# Point mutations in a nanobody designed against an EthD domain-containing protein

The target is an EthD domain-containing protein from Chaetothyriales.

Target sequence: MTFHVQVLYPNDEGAKFDLDYYVKTHMPLVVEKWSKYGLKGYNVTEYKPGPDGAKPKYSTSGTLIWDKPEDVQTAMGSGDDAAAIFGDIPNFSNVQPIILSGPIVDSK

Starting nanobody, numbered sequentially along the chain: QVQLVESGGGSVQAGGSLRLSCAASGTTHKIQAMGWFRQAPGKEREGVAALLVIIQKTYYADSVKGRFTVSLDNAKNTVYLQMNSLKPEDTALYYCAAGKKHTESPLRPSEMDYWGQGTQVTVSA

Computed backbone of the complex, before any changes:
Amino acid sequence: MTFHVQVLYPNDEGAKFDLDYYVKTHMPLVVEKWSKYGLKGYNVTEYKPGPDGAKPKYSTSGTLIWDKPEDVQTAMGSGDDAAAIFGDIPNFSNVQPIILSGPIVDSK
Amino acid sequence: QVQLVESGGGSVQAGGSLRLSCAASGTTHKIQAMGWFRQAPGKEREGVAALLVIIQKTYYADSVKGRFTVSLDNAKNTVYLQMNSLKPEDTALYYCAAGKKHTESPLRPSEMDYWGQGTQVTVSA
């Protein structure tokens, strides 16, 4: 059963996000540190304005793909490995992310 | 830099309740942990309750579990400590603290980078 952790970066006034660093540096770091705890892969989504041209509430999300929710708990509590990942966030974002998680209950 | 301002301290009889607040300002997006510490006269500063900001995992000293609750209002950059069933041994100067590093030991004072001036809590028998 696939379990997703979605990391959303708010796009409020004044928010800055370095997508190039995120894709080229941060996500490889996440894979390096967390593959041994069961991270299977990831997707990065860059959000665009909707049909009305409104600025999206979030600029970017990273979706971390896992098989088991207990592996996420292990990774989040992985000491120096987790510290390296969370400590890298200021290098690409001046806002704290929001974390949502859950099982994938349907796909095609 | 981060500035921390505590409020809500005071005197209360044993069995009573108090709610401490700590407002953070400055580069608050760099904060990874926030929490409450206390120091009684002649004792070392000890961790009371703390949380990791992004995942909101909470940590409590054994002496306060079930009586105290730490929480965070991200919109206001404010951390709270709800203190119930207070005992005379809870009497101390209570400090708000914040750290820049994600840690599994946020109750250790060495993990914190910023400190408030403290607010006195006095619990009478």
């Amino acid at each position: 059963m696939t379990f997703h952790v979605q990391v959303l970066y708010p796009n409020d006034e004044g928010a800055k996000f370095d997508l190039d660093y995120y894709v080229k540096t941060h996500m490889p770091l996440v894979v390096e540190k967390w593959s041994k705890y069961g991270l299977k892969g990831y997707n990065v989504t860059e959000y665009k304005p909707g049909p009305d041209g409104a600025k999206p509430k979030y600029s970017t999300s990273g979706t971390l793909i896992w098989d088991k929710p207990e592996d996420v708990q292990t990774a989040m509590g992985s000491g120096d490995d987790a510290a390296a990942i969370f400590g890298d966030i200021p290098n690409f974002s001046n806002v704290q992310p929001i974390i949502l998680s859950g099982p994938i209950v349907d796909s095609k | 830099q981060v500035q921390l301002v505590e409020s809500g301290g005071g005197s209360v009889q044993a069995g009573g309740s108090l709610r401490l607040s700590c407002a953070a300002s400055g580069t608050t997006h760099k904060i990874q942990a926030m929490g409450w510490f206390r120091q009684a006269p002649g004792k070392e500063r000890e961790g009371v309750a703390a949380l990791l900001v992004i995942i909101q995992k909470t940590y409590y000293a054994d002496s306060v579990k079930g009586r105290f609750t730490v929480s965070l209002d991200n919109a206001k950059n404010t951390v709270y400590l709800q203190m119930n069933s207070l005992k005379p041994e809870d009497t101390a100067l209570y400090y708000c603290a914040a750290g820049k590093k994600h840690t599994e030991s946020p109750l250790r004072p060495s993990e914190m980078d910023y400190w408030g001036q403290g607010t006195q809590v006095t619990v009478s028998a």

All structures and binding effects described here are predicted by computation, not measured.

## Trial 1: Gln32Val

Gln32Val ranks far lower than the starting design, which remains the template, the best design so far. Binder Gln32, in CDR1, lies against target Phe86, whereas the valine variant cannot be placed reliably on the target. The shorter, branched side chain may lack the reach or polarity this position needs.

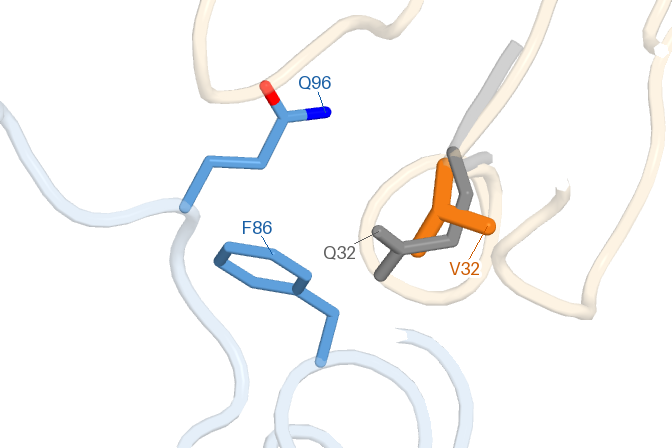
Gln32Val with target Phe86 and Gln96, showing the old side chain in gray, the new one in orange and target residues in blue. Dashes in these pictures mark polar contacts in a single prediction; the discussion ignores those that don't recur across predictions.

## Trial 2: His102Tyr

His102Tyr is predicted to stabilize the complex and becomes the template. In CDR3, histidine hydrogen-bonds to the backbone of target Met76 and touches Ala82, Ala83 and Phe86. Tyrosine keeps these interactions and adds packing against Met76, suggesting that its larger ring covers this nonpolar helical surface more fully.

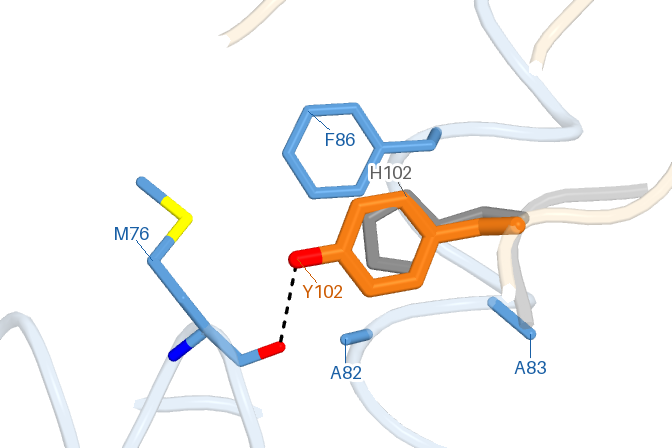
His102Tyr with target Met76, Ala82, Ala83 and Phe86.

## Trial 3: Lys30Arg

Lys30Arg leaves the ranking essentially unchanged and is not adopted. Either residue at this CDR1 position rests against target Pro90. Both are long and positively charged, and the guanidinium group appears to add nothing useful.

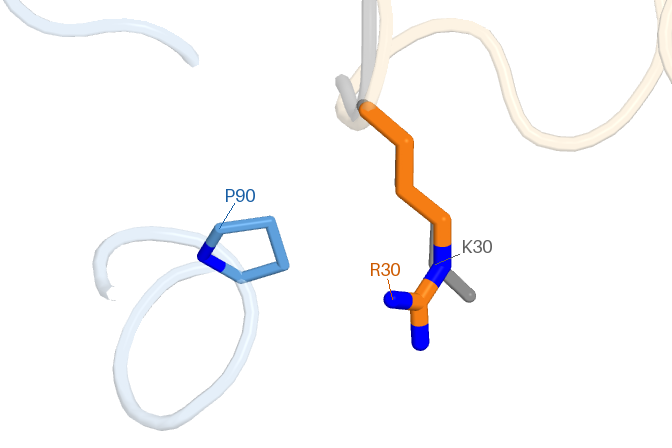
Lys30Arg beside target Pro90.

## Trial 4: Val53Ser

The calculation strongly disfavors Val53Ser. In CDR2, valine's packing against target Gln96 gives way to a hydrogen bond with the same residue, and binder Glu104 gains a hydrogen bond to the backbone of target Gly79. These polar interactions apparently fail to compensate for the loss of valine's nonpolar bulk, which may also support the loop.

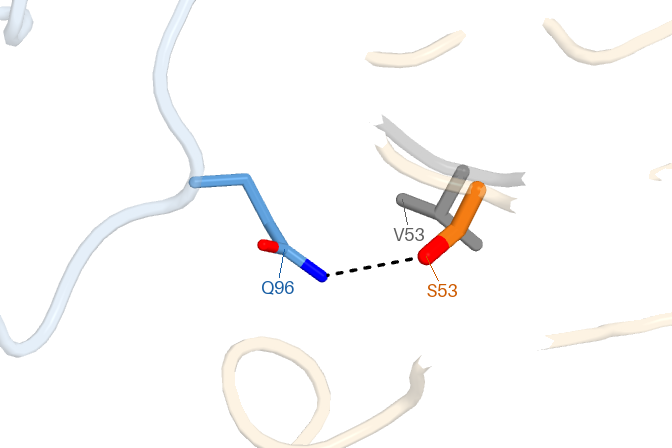
Val53Ser beside target Gln96.

## Trial 5: Tyr102Glu

Predicted affinity is much lower with Tyr102Glu. Tyrosine covers target Met76, Ala82, Ala83 and Phe86, but glutamate yields no dependable model of the complex. A likely cause is the exchange of an aromatic ring for a carboxylate, which is costly to bury against nonpolar residues.

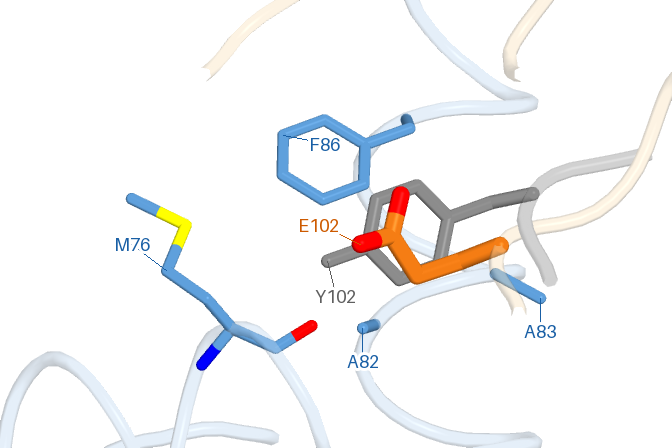
Tyr102Glu with target Met76, Ala82, Ala83 and Phe86.

## Trial 6: Tyr102Arg

Tyr102Arg ranks far below the template. Tyrosine's defined seat between target Met76 and Phe86 gives way to an uncertain binding arrangement. Arginine is large, but also flexible and charged, so size alone does not seem to satisfy this site.

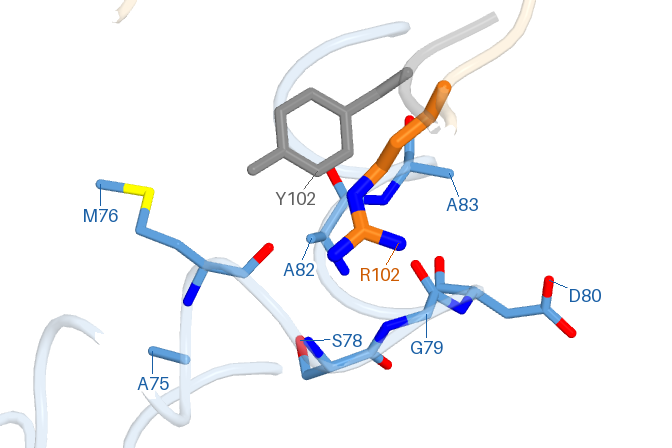
Tyr102Arg, laid onto the earlier design's pose, with nearby target residues including Met76, Asp80, Ala82 and Ala83.

## Trial 7: Ile55Val

Ile55Val is about neutral in the calculation, and the template keeps isoleucine. Valine preserves this CDR2 residue's contacts with target Met76 and Phe86, which suggests that isoleucine's extra carbon contributes little.

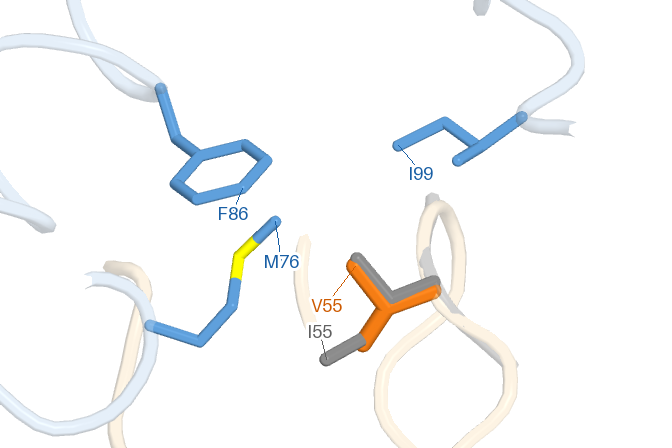
Ile55Val with target Met76, Phe86 and Ile99.

## Trial 8: Ile31Ser

Ile31Ser is predicted to destabilize the complex severely. Binder Ile31 hydrogen-bonds through its backbone to target Gln96, while the serine variant has no well-defined position on the target. Serine has the same backbone groups, so the effect is probably indirect: a nonpolar side chain may hold CDR1 in the shape needed for that bond.

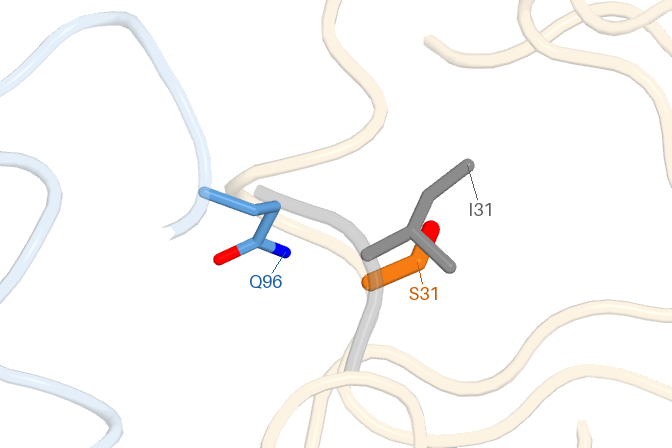
Ile31Ser beside target Gln96.

## Trial 9: Ile31Val

With Ile31Val, predicted affinity is about the same, and the template is unchanged. The backbone hydrogen bond to target Gln96 persists. Set beside the serine result, this suggests that a branched, nonpolar character matters more here than exact length.

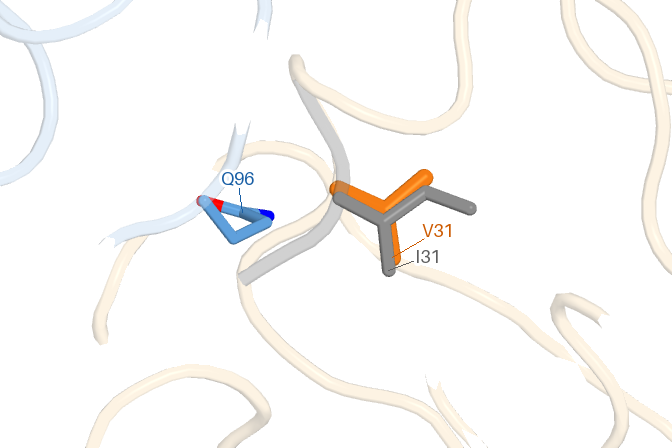
Ile31Val beside target Gln96.

## Trial 10: Glu104Thr

Glu104Thr is favored by the calculation, making His102Tyr + Glu104Thr the template. Both the old and new CDR3 residues touch target Gly77, so the contacts do not explain the gain. One possibility is that threonine avoids the cost of holding an unpaired negative charge at the interface.

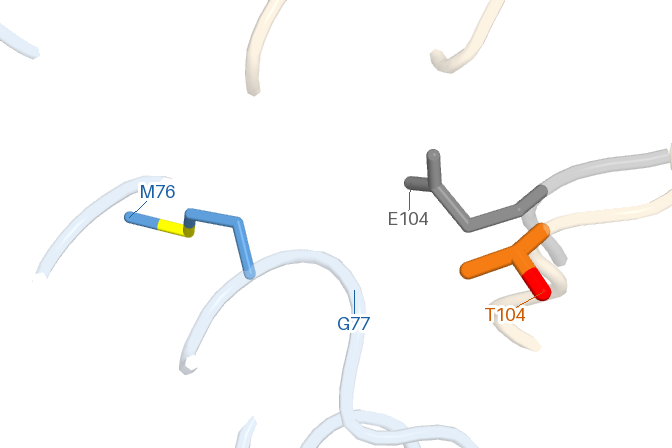
Glu104Thr with target Met76 and Gly77.

## Trial 11: Ile54Tyr

Ile54Tyr ranks much lower than the template. In CDR2, isoleucine sits against target Phe86, Gln96, Pro97 and Ile99. Tyrosine reaches Ile89 and loses Ile99, keeping the rest. In CDR1, binder His29 and Ile31 lose their backbone hydrogen bonds to target Gln96, and binder Thr28 forms one instead. The bulky ring seems to shift the nanobody, disturbing contacts beyond its own loop.

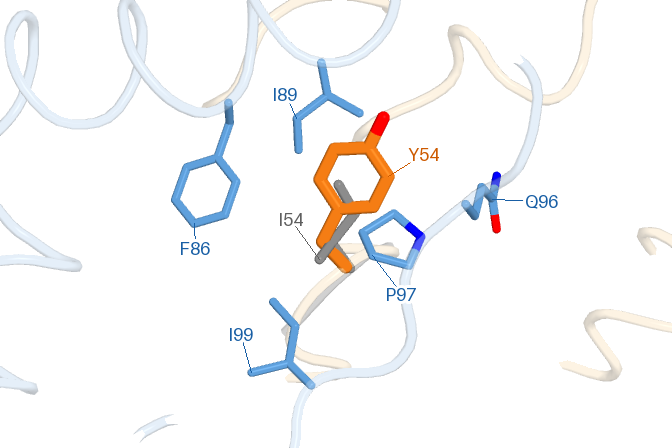
Ile54Tyr with target Phe86, Ile89, Gln96, Pro97 and Ile99.

## Trial 12: Thr104Leu

Thr104Leu ranks about level with the template, so threonine stays. Leucine keeps the contact with target Gly77 and adds Gly79, while binder Tyr102 loses its packing against target Met76. These changes may offset each other. The similar standing of two quite different neutral residues fits the idea that removing glutamate's charge is what helps here.

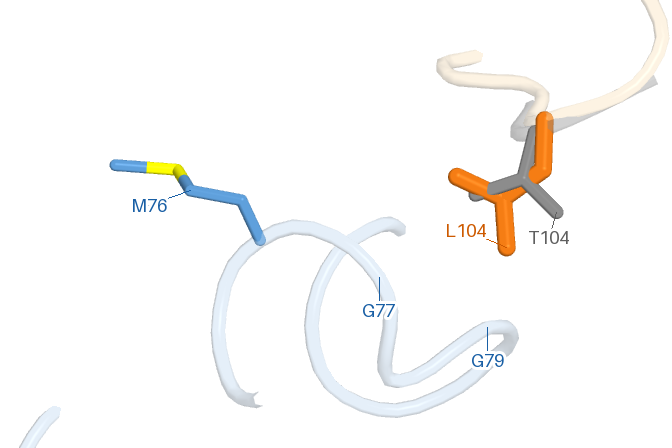
Thr104Leu with target Met76, Gly77 and Gly79.

## Trial 13: Lys101Leu

Lys101Leu sharply lowers predicted affinity. Although binder Lys101 touches target Ala83 in the starting design, it has no persistent target contact in the current template, and neither does leucine. Direct contacts therefore leave the loss unexplained. An effect on CDR3 shape or longer-range electrostatics is possible.

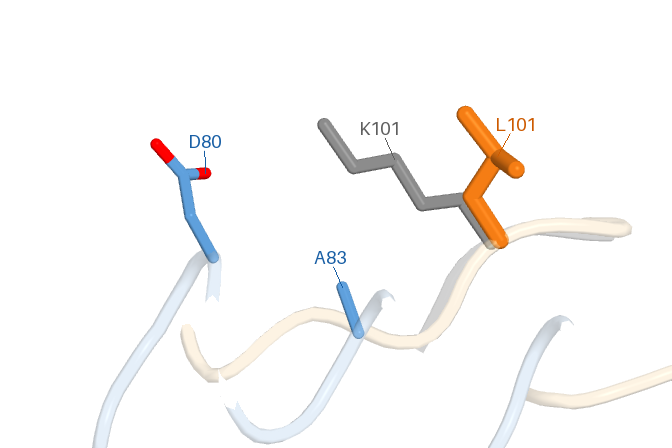
Lys101Leu with target Asp80 and Ala83.

## Trial 14: Ile54Phe

Ile54Phe is heavily disfavored by the calculation. Isoleucine fits among target Phe86, Gln96, Pro97 and Ile99, but with phenylalanine the nanobody's placement becomes unreliable. Because tyrosine also fares poorly, the ring's bulk is a likelier problem than tyrosine's hydroxyl.

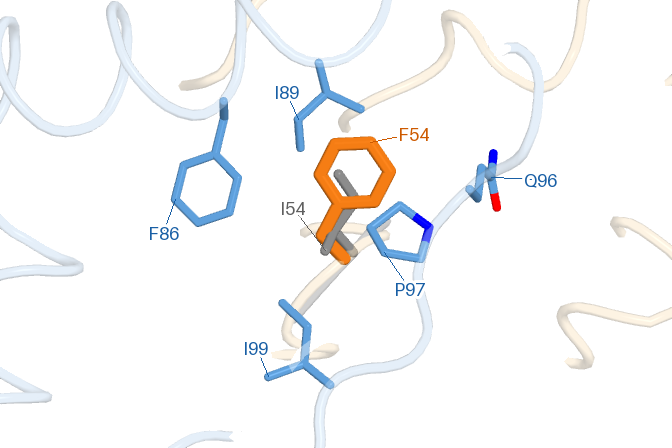
Ile54Phe with target Phe86, Ile89, Gln96, Pro97 and Ile99.

## Trial 15: Tyr102Asn

For Tyr102Asn, the calculation predicts a much less stable complex. No trustworthy binding geometry emerges to compare with tyrosine's contacts. Asparagine could in principle donate a hydrogen bond to the backbone of target Met76, so hydrogen-bonding ability without a ring appears insufficient, even in an uncharged residue.

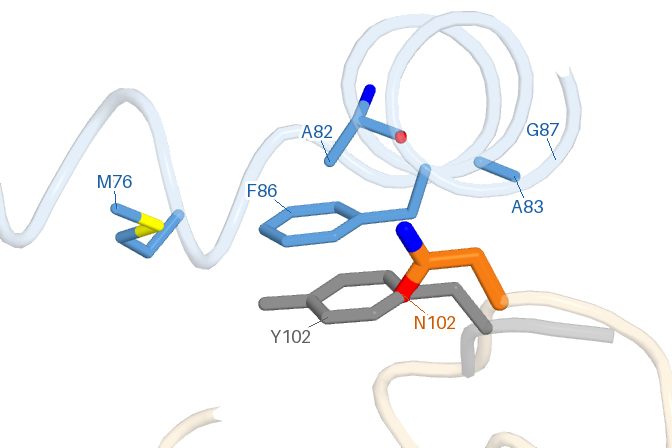
Tyr102Asn, laid onto the earlier design's pose, with target Met76, Ala82, Ala83, Phe86 and Gly87.

## Trial 16: Tyr102Gly

Tyr102Gly falls far below the template in rank. It removes the side chain that meets target Met76, Ala82, Ala83 and Phe86, and the bound arrangement is left in doubt. Lost packing is the simplest explanation, though glycine may also loosen CDR3.

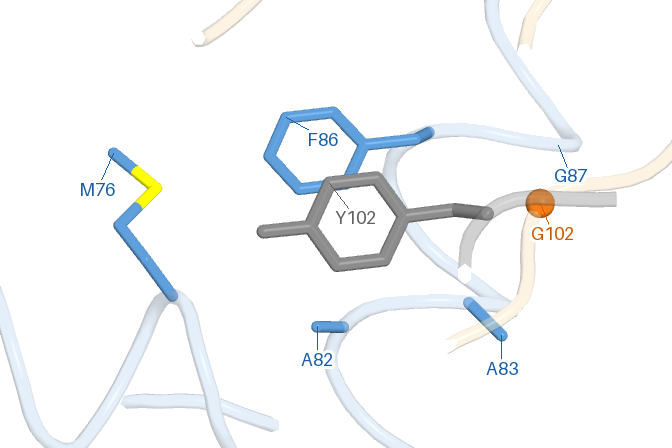
Tyr102Gly with target Met76, Ala82, Ala83, Phe86 and Gly87.

## Trial 17: Ile54Val

Predicted affinity is far lower for Ile54Val, and the template stands. Valine still touches target Phe86, Pro97 and Ile99 but no longer reaches Gln96. Together with the aromatic variants, this suggests a site closely matched to isoleucine, unlike binder position 55, where the same shortening is tolerated.

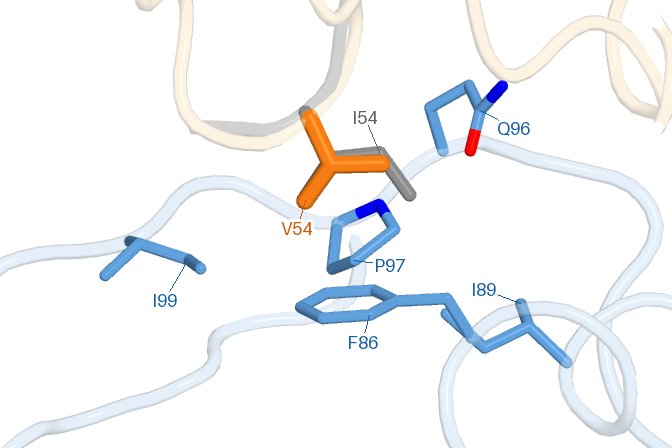
Ile54Val with target Phe86, Ile89, Gln96, Pro97 and Ile99.

## Final design: His102Tyr + Glu104Thr

The best design overall carries His102Tyr + Glu104Thr. It ranks far higher than the starting nanobody, and its interface is predicted with moderate confidence.

Final sequence: QVQLVESGGGSVQAGGSLRLSCAASGTTHKIQAMGWFRQAPGKEREGVAALLVIIQKTYYADSVKGRFTVSLDNAKNTVYLQMNSLKPEDTALYYCAAGKKYTTSPLRPSEMDYWGQGTQVTVSA

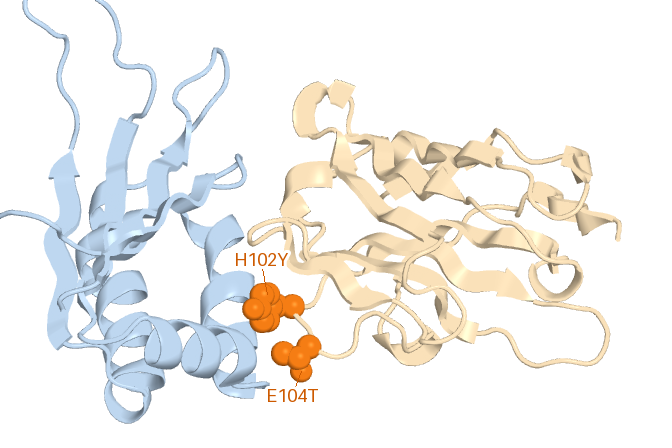
The final complex, with the target in pale blue, the binder in pale orange and the side chains introduced by His102Tyr + Glu104Thr as orange spheres.

## What the predictions favor for this target

The predictions favor a binder that covers the nonpolar helical surface of target Met76, Ala82, Ala83 and Phe86 while engaging the loop around target Gln96. On the helical side, binder position 102 appears to need an aromatic ring, ideally one that also hydrogen-bonds to the Met76 backbone. Tyrosine is the best residue tried. Binder position 54 bridges both regions and favors isoleucine, whereas position 55 accepts isoleucine or valine. At position 104, beside target Gly77, uncharged threonine or leucine is preferred to glutamate.

On the loop side, the backbones of binder His29 and Ile31 hydrogen-bond to target Gln96. Branched nonpolar residues are favored nearby: isoleucine or valine at binder position 31, and valine at 53. Position 30 takes lysine or arginine. Binder Gln32, which hydrogen-bonds to the backbone of target Phe86 in the final model, is worth keeping, as is binder Lys101 despite its lack of a lasting contact.

The changes to avoid, by these predictions, are charged or small residues at 102, aromatic or shorter residues at 54, serine at 31 or 53, valine at 32 and leucine at 101. A new contact or hydrogen bond is not in itself a predicted gain, particularly when it comes at the expense of existing nonpolar packing.